# Fitting a nanobody to a mixed acidic and hydrophobic surface

How can a binder cover hydrophobic side chains while satisfying the charged groups and exposed backbone around them? This site posed that problem, with Ile20, Phe41, Leu42 and Leu44 lying among acidic residues such as Glu38, Asp40 and Glu75. The target was a lipoate protein ligase C-terminal domain-containing protein from Mycoplasmopsis cynos, possibly just one domain of it.

Target sequence: MLGKNPEFSFFSEKKLDGGILGINANVKENKITQIKFEGDFLTLLGTEYIEKLLINQDFEKANIRKILLMVENLENYFGQISVNEIIDIMFGE

Starting nanobody (VHH): EVQLVESGGGLVQTGDSLRLSCAASGSTSPFTVAAWFRQAPGKQRELVARVFDSGSTDYADFAKVRFTISRDTAKQTVYLQMSSLRPEDTAVYYCAVAVDFRNYWGQGTQVTVSS

This is the structural model for those sequences.
Amino acid sequence: MLGKNPEFSFFSEKKLDGGILGINANVKENKITQIKFEGDFLTLLGTEYIEKLLINQDFEKANIRKILLMVENLENYFGQISVNEIIDIMFGE
Amino acid sequence: EVQLVESGGGLVQTGDSLRLSCAASGSTSPFTVAAWFRQAPGKQRELVARVFDSGSTDYADFAKVRFTISRDTAKQTVYLQMSSLRPEDTAVYYCAVAVDFRNYWGQGTQVTVSS
Repeated sequence: MLGKNPEFSFFSEKKLDGGILGINANVKENKITQIKFEGDFLTLLGTEYIEKLLINQDFEKANIRKILLMVENLENYFGQISVNEIIDIMFGE
Repeated sequence: EVQLVESGGGLVQTGDSLRLSCAASGSTSPFTVAAWFRQAPGKQRELVARVFDSGSTDYADFAKVRFTISRDTAKQTVYLQMSSLRPEDTAVYYCAVAVDFRNYWGQGTQVTVSS
């Protein structure tokens, strides 16, 4: 048990004013290797573009916040769900 | 599989009222979010109004005074009451819902407002 370096499977979900958002992620050596956004929120463009932006990024609150804040027209991907709400779900707040 | 059937669109005159309906079939789960969007010729699809399962509502600025979204959870139906219609409200109106971790969209209903 102690000598094993396990792959982490991460899932977090929260009911928000903008819908339900769930996040599945795999993180290895502090980098996101896979991520999928799911939930009951309305999205015009889907979330795949945002998922791709986050691959190989450091799984660190300030880094992920910076990336999400740079996305033009985030509401097209997440509806009324905000950057702060996404960060809160990803980092257990 | 959820199917959305929109109704209530048509040709009306400036100042008229119109009520759009969106009936859902195929799922018994309550909608987490239901909304109306619209798309005028040559423009991007835009939010008109949405209602959450909490009962909270959110409106685009152009809709805040003249339009009202509502839902009948027993019938799985979403309504858009439109009042004081103007020619710039001419568009295809789309119903959308989020339920069971998916988005579903109706085919759209045409609203045309003549002067």

All structures and outcomes here were computed predictions for the binding interface, not measurements. Numbering runs sequentially along each chain, without an antibody numbering scheme.

Initially, the binder's CDR3 loop lay along target residues 39 to 43. CDR1 met the target's Ile20, Asp40 and Leu42, CDR2 reached its Lys15 and Gly18, and the framework covered its Leu44. Each variant was compared with the baseline, the best design up to that point.

## 1. F101P

For this binder, F101P was predicted to hinder binding severely. Phe101 in CDR3 had rested against the target's Gly39 and hydrogen-bonded through its backbone to the target's Asp40. The variant could not be placed reliably. Proline lacks both the aromatic surface and a backbone NH, and either loss may have mattered.

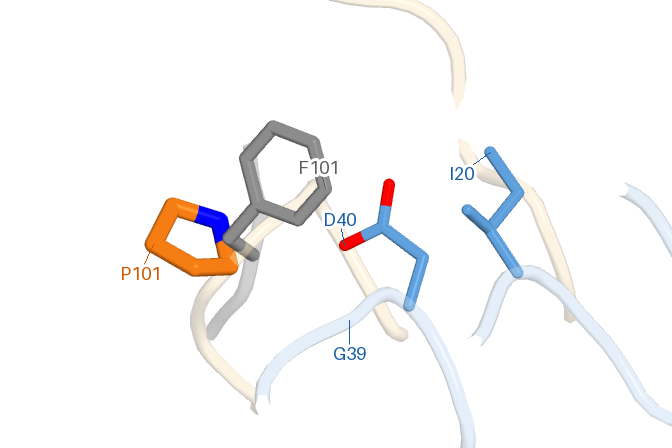
F101P near target Ile20, Gly39 and Asp40, overlaid on the earlier pose, with the old side chain gray, the new one orange and target residues blue. Throughout, dashed lines are the polar contacts of just the one model drawn; the text counts only contacts that most of the models share.

## 2. V99P and N103H

The model suggested that V99P with N103H left affinity far lower, with no dependable pose. In CDR3, Val99 had made a backbone hydrogen bond to the target's Asp40, while Asn103 had touched target Leu42 and bonded to the backbone of Phe41 and Thr43. Proline restricts the backbone and histidine needs more room, but their effects could not be separated.

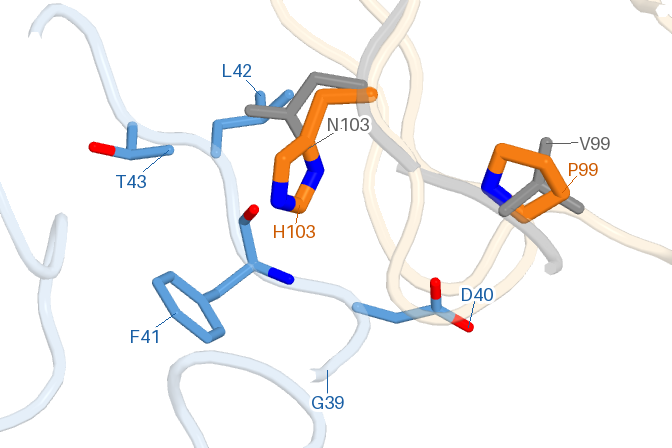
V99P and N103H overlaid on the earlier pose, beside target residues Gly39 through Thr43.

## 3. V33K

V33K was flagged as probably much looser than the baseline. Val33 in CDR1 had made a nonpolar contact with the target's Leu42, and with lysine no convincing complex emerged. A long, charged side chain was presumably a poor fit for this compact hydrophobic spot, despite the acids nearby.

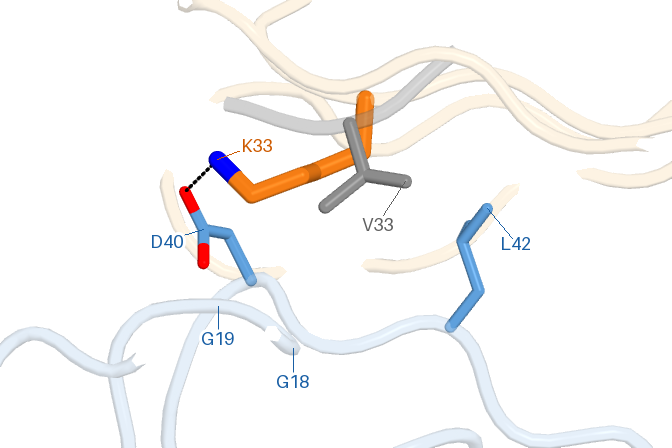
V33K with target Gly18, Gly19, Asp40 and Leu42.

## 4. N103D

With N103D applied, predicted binding went up. Asp103 in CDR3 still touched the target's Leu42 but lacked asparagine's hydrogen bonds to the backbone of Phe41 and Thr43. Elsewhere, binder Val33 gained contact with target Phe41, and binder Asp58 with target Gln80, while binder Ala98 and Trp105 lost Phe41 and Leu44, respectively. These exchanges did not clearly explain the gain. N103D entered the baseline.

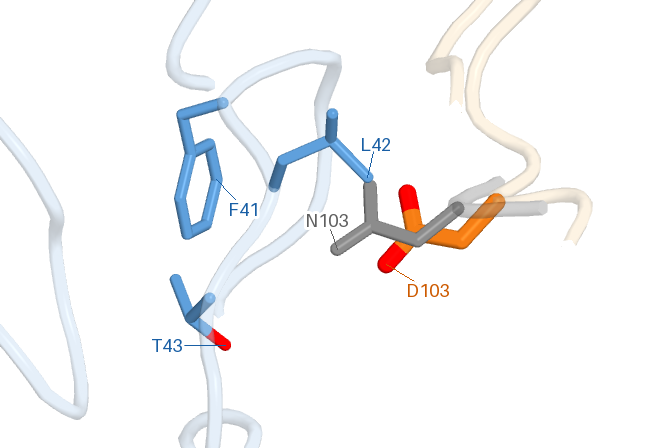
N103D with target Phe41, Leu42 and Thr43.

## 5. A98N

A98N was predicted to hinder binding badly. Ala98 in CDR3 had fitted against the target's Asp40 and Leu42, and the variant had no trustworthy pose. A space suited to a methyl group probably could not hold a larger amide that also needed hydrogen-bond partners.

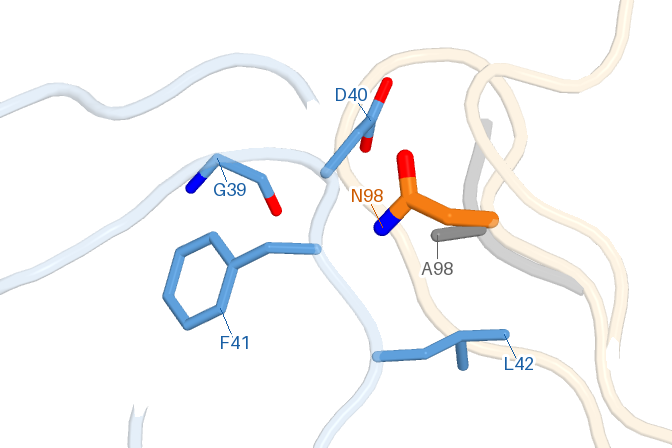
A98N overlaid on the earlier pose, with target Gly39, Asp40, Phe41 and Leu42.

## 6. V33W

In the model, V33W left affinity far below the baseline. Binder Val33 had been touching the target's Phe41 and Leu42, but the tryptophan variant found no reliable placement. Taken with the lysine result, this suggested that the position needed a compact side chain, and that hydrophobicity alone was insufficient.

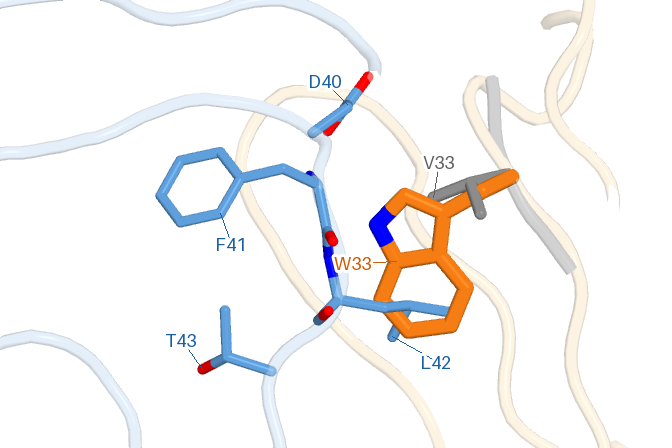
V33W overlaid on the earlier pose, with target Asp40, Phe41, Leu42 and Thr43.

## 7. D58N

D58N came out as probably tighter than the baseline. Asp58 in CDR2 had hydrogen-bonded to the target's Gln80, but it also sat close to the like charge of target Glu75. Asn58 kept contact with Gln80, though without the hydrogen bond in this structure, and binder Arg50 now touched Gln80 too. A neutral amide of similar shape plausibly relieved the repulsion. D58N was carried forward.

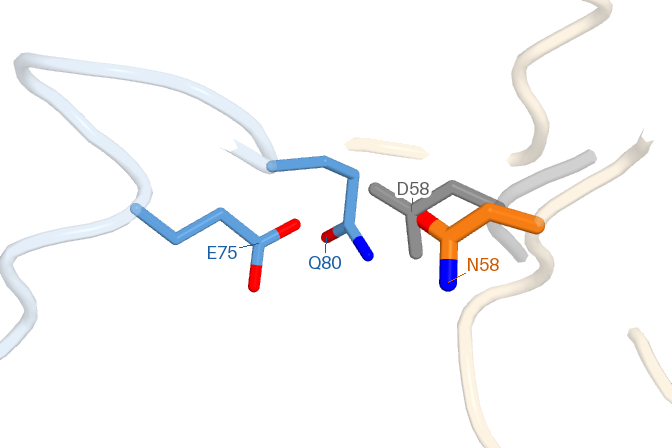
D58N with target Glu75 and Gln80.

## 8. F52M and D100S

When F52M and D100S were applied together, predicted binding rose. Met52 in CDR2 touched the target's Gly18 and Gln80, as phenylalanine had, and Ser100 in CDR3 preserved the backbone hydrogen bond to target Asp40. Binder Arg50 gained a hydrogen bond to the backbone of target Phe41. Methionine's flexibility or the removal of an acid near Asp40 might have helped, but neither mutation could be credited alone. Both joined the baseline.

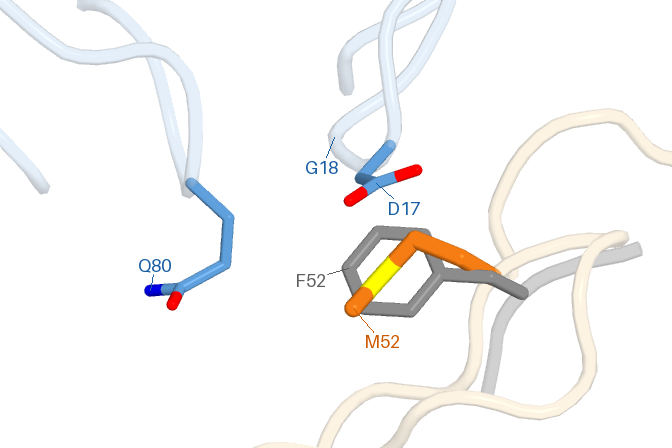
F52M with target Asp17, Gly18 and Gln80.

## 9. R50N and F101M

Together, R50N and F101M were predicted to hinder binding greatly. Arg50 in CDR2 had bonded to the backbone of target Phe41 and Leu42 and lain against Gly79 and Gln80. The shorter asparagine only grazed target Asp17, Gly18 and Gln80. In CDR3, Met101 retained the target's Glu38, Gly39 and the backbone bond to Asp40, but lost phenylalanine's contacts with Glu13 and Ile20.

New contacts from binder Leu47 and Met52 apparently did not compensate. Both mutations gave up interactions, so the responsibility remained undivided.

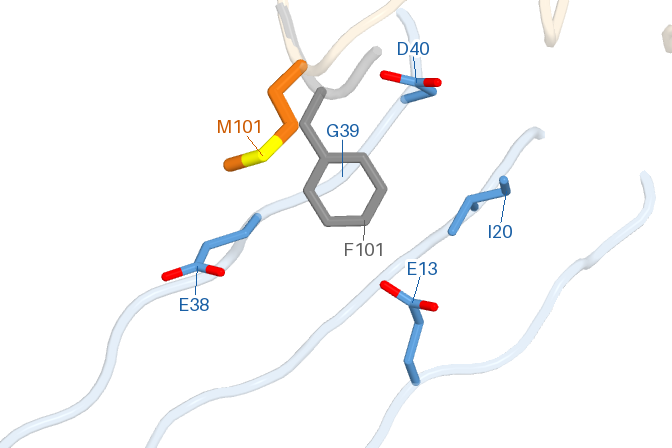
F101M with target Glu13, Ile20, Glu38, Gly39 and Asp40.

## 10. S100I

The model suggested that S100I lowered affinity. Binder Ile100 kept serine's backbone hydrogen bond to the target's Asp40, but binder Arg50 lost its bond to target Phe41 and its contact with Gln80. The branched, nonpolar side chain added no contact of its own and may have subtly shifted the loop.

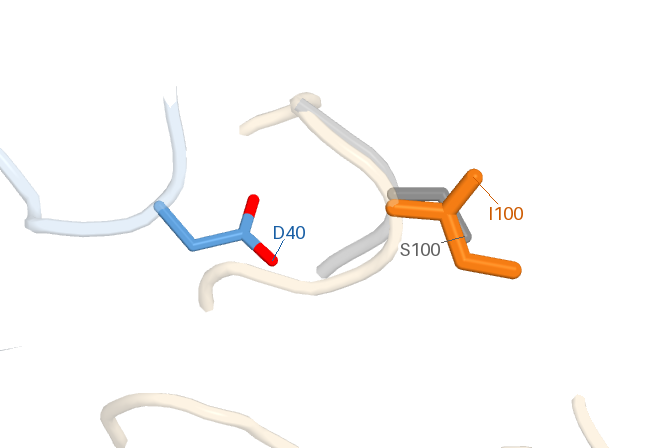
S100I with target Asp40.

## 11. N58D

N58D was flagged as probably looser than the baseline. Binder Asn58 had by now formed a hydrogen bond to the target's Gln80, whereas aspartate merely touched it. Binder Arg50 again lost its Phe41 bond and Gln80 contact. The reversal agreed with variant 7, suggesting that a neutral amide suited the neighborhood of target Glu75 better than an acid.

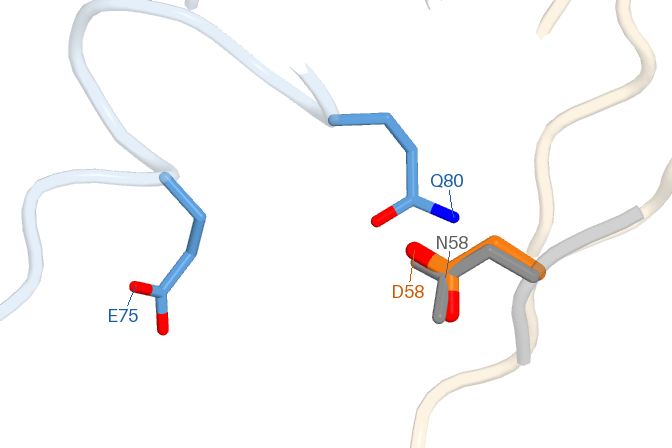
N58D with target Glu75 and Gln80.

## 12. A96H

With A96H, predicted binding fell steeply. Ala96 in CDR3 had sat against the target's Leu42. The variant adopted a different pose, in which His96 met target Leu45 instead. The ring was probably too large for the original fit.

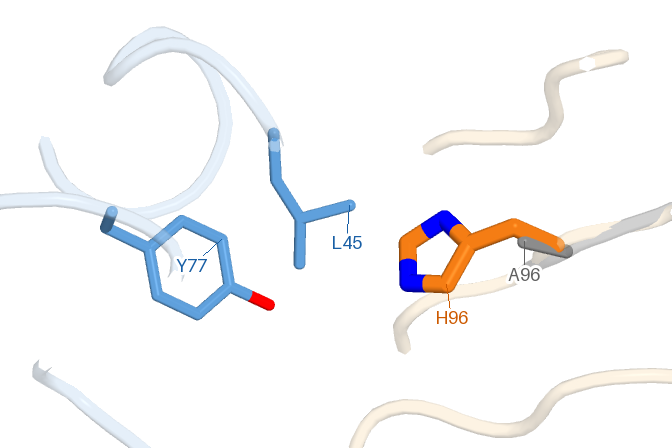
A96H with target Leu45 and Tyr77, the old binder overlaid on the new pose.

## 13. M52F and D103N

For this binder, M52F with D103N was predicted to hinder binding strongly. Binder Phe52 kept methionine's contacts with target Gly18 and Gln80. Binder Asp103 had been touching target Leu42 and, in this baseline, bonding to the Thr43 backbone; asparagine did both and added a bond to the Phe41 backbone. However, binder Arg50 lost its Phe41 bond and Gln80 contact, and binder Thr32 lost target Ile20. This variant alone could not show which reversal was costly.

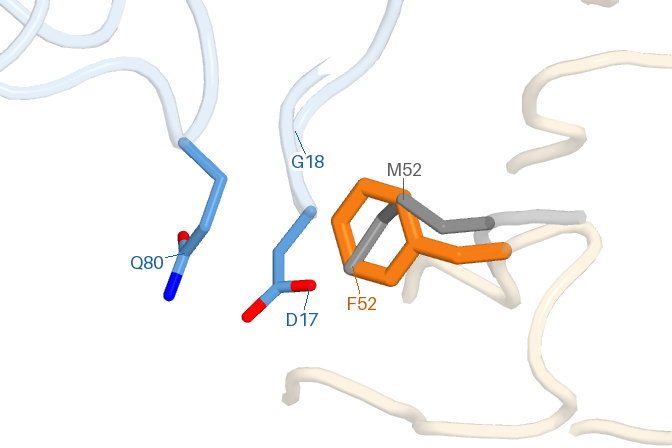
M52F with target Asp17, Gly18 and Gln80.

## 14. D103N

The model suggested that D103N alone left affinity far lower. Binder Asn103 again added a hydrogen bond to target Phe41, and binder Ala98 regained contact with that residue. Meanwhile, binder Arg50 lost its bond to Phe41, Val33 lost contact with it, and Met52 shifted from target Gly18 to Asp17.

This mutation was therefore sufficient for a large predicted loss, leaving the effect of M52F unresolved. Aspartate may have supported a better arrangement of the surrounding residues, even though asparagine made more hydrogen bonds itself.

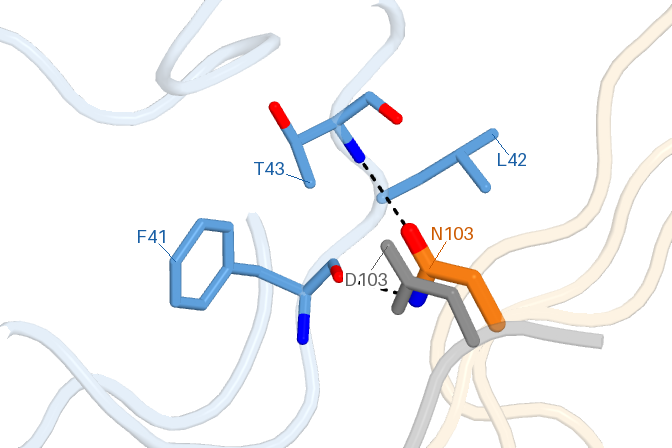
D103N with target Phe41, Leu42 and Thr43.

## 15. A35L

A35L emerged as probably much looser than the baseline. Ala35 in CDR1 had only brushed the target's Leu42. Leucine did not strengthen that contact, and instead met target Leu45 in a different pose. Evidently, a light contact did not guarantee spare room.

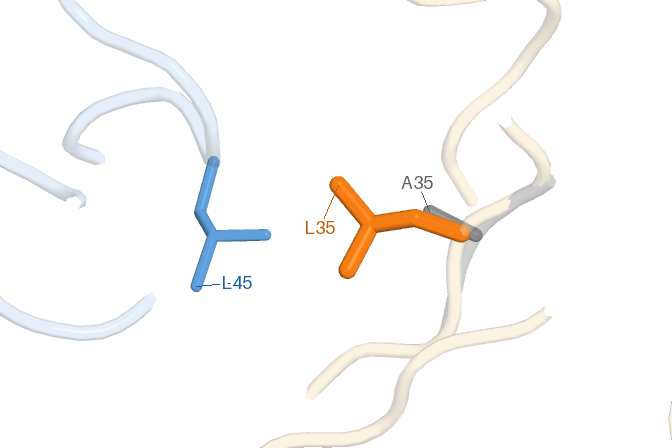
A35L with target Leu45, the old binder overlaid on the new pose.

## 16. D53E and A98W

Applying D53E with A98W sent predicted binding sharply down, and no credible pose remained. Asp53 in CDR2 had formed a salt bridge with the target's Lys15, while binder Ala98 had fitted against target Asp40 and Leu42. Glutamate preserved the charge but lengthened its reach. Crowding by tryptophan would fit the earlier A98N result, although D53E was never tested separately.

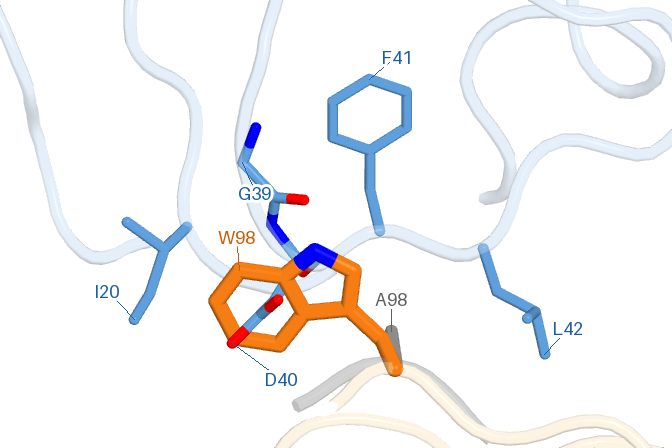
A98W overlaid on the earlier pose, with target Ile20, Gly39, Asp40, Phe41 and Leu42.

## 17. T32H

T32H was predicted to hinder binding. In CDR1, His32 retained threonine's contacts with target Ile20 and Asp40, including the hydrogen bond to Asp40, but exchanged Gly19 for Lys15. Binder Arg50 gained a salt bridge to target Glu75 while losing its bond to the Phe41 backbone. The larger ring may have nudged the interface into a less favorable fit, despite the new charge pair.

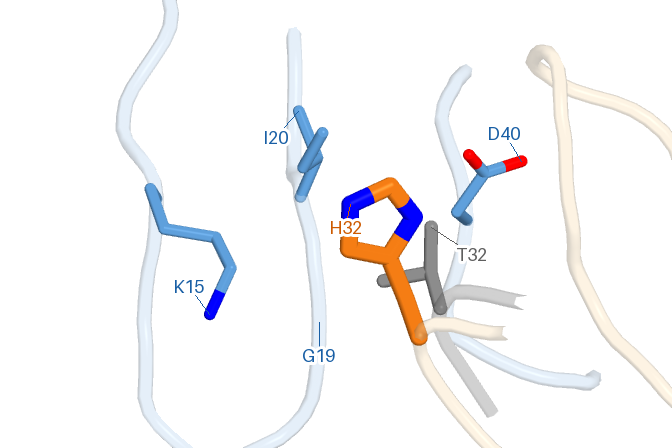
T32H with target Lys15, Gly19, Ile20 and Asp40.

## 18. A35F and V99Q

In the model, A35F with V99Q left affinity far lower and the pose undetermined. Binder Ala35 had lightly touched target Leu42, and binder Val99 had bonded through its backbone to target Asp40. Glutamine could in principle keep that bond, while phenylalanine's bulk recalled A35L. Crowding at position 35 was thus a reasonable suspect, though it was not isolated here.

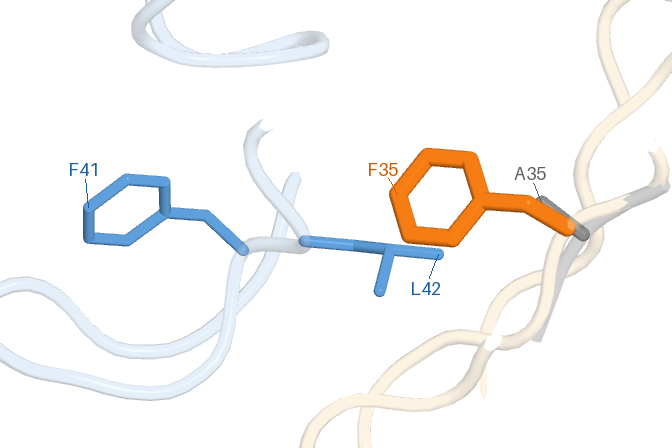
A35F overlaid on the earlier pose, with target Phe41 and Leu42.

## The resulting design

The best design was variant 8, carrying F52M, D58N, D100S and N103D. It was predicted to bind far better than the starting nanobody, with a confidently modelled interface.

Final sequence: EVQLVESGGGLVQTGDSLRLSCAASGSTSPFTVAAWFRQAPGKQRELVARVMDSGSTNYADFAKVRFTISRDTAKQTVYLQMSSLRPEDTAVYYCAVAVSFRDYWGQGTQVTVSS

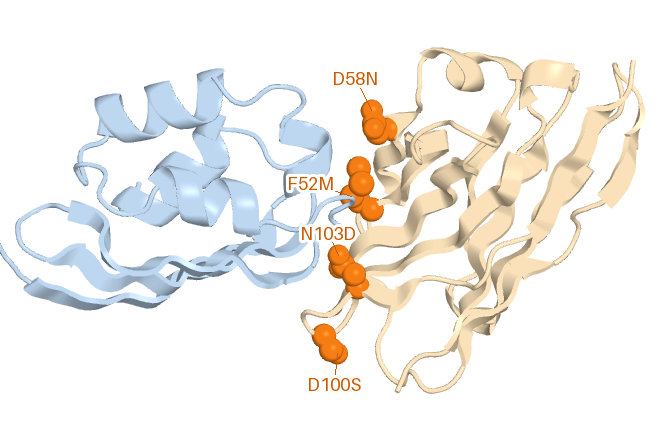
The whole final complex, with the target pale blue, the binder pale orange and side chains that differ from the start as orange spheres.

## What this target wanted from a binder

The predictions favored a close fit around the target's Leu42, made by compact, nonpolar binder residues: Val33, Ala35, Ala96 and Ala98. Every variant that enlarged one of these fared far worse. Beside them, binder Phe37 and Arg45 covered target Leu44.

The target's Asp40 was the polar anchor, engaging binder Thr32 and the backbone of Val99, Ser100 and Phe101. The predictions favored threonine over histidine at 32, serine over isoleucine at 100, and keeping a broad aromatic side chain at 101. Variants with proline in this stretch lost their pose.

In CDR2, the favored design used the long Arg50 to reach the backbone of target Phe41 and Leu42, Met52 to cover Gly18 and Gln80, and Asp53 to pair with Lys15, though none was changed in isolation. The Arg50 bond to Phe41 disappeared in several variants predicted to be weaker.

Charge preferences were local: neutral asparagine was favored at binder position 58, near target Glu75, but aspartate at 103, each supported by a mutation and its reversal. Overall, the predictions argued against bulk around Leu42, an acid near Glu75, and any extra polar contact gained at the expense of the surrounding fit.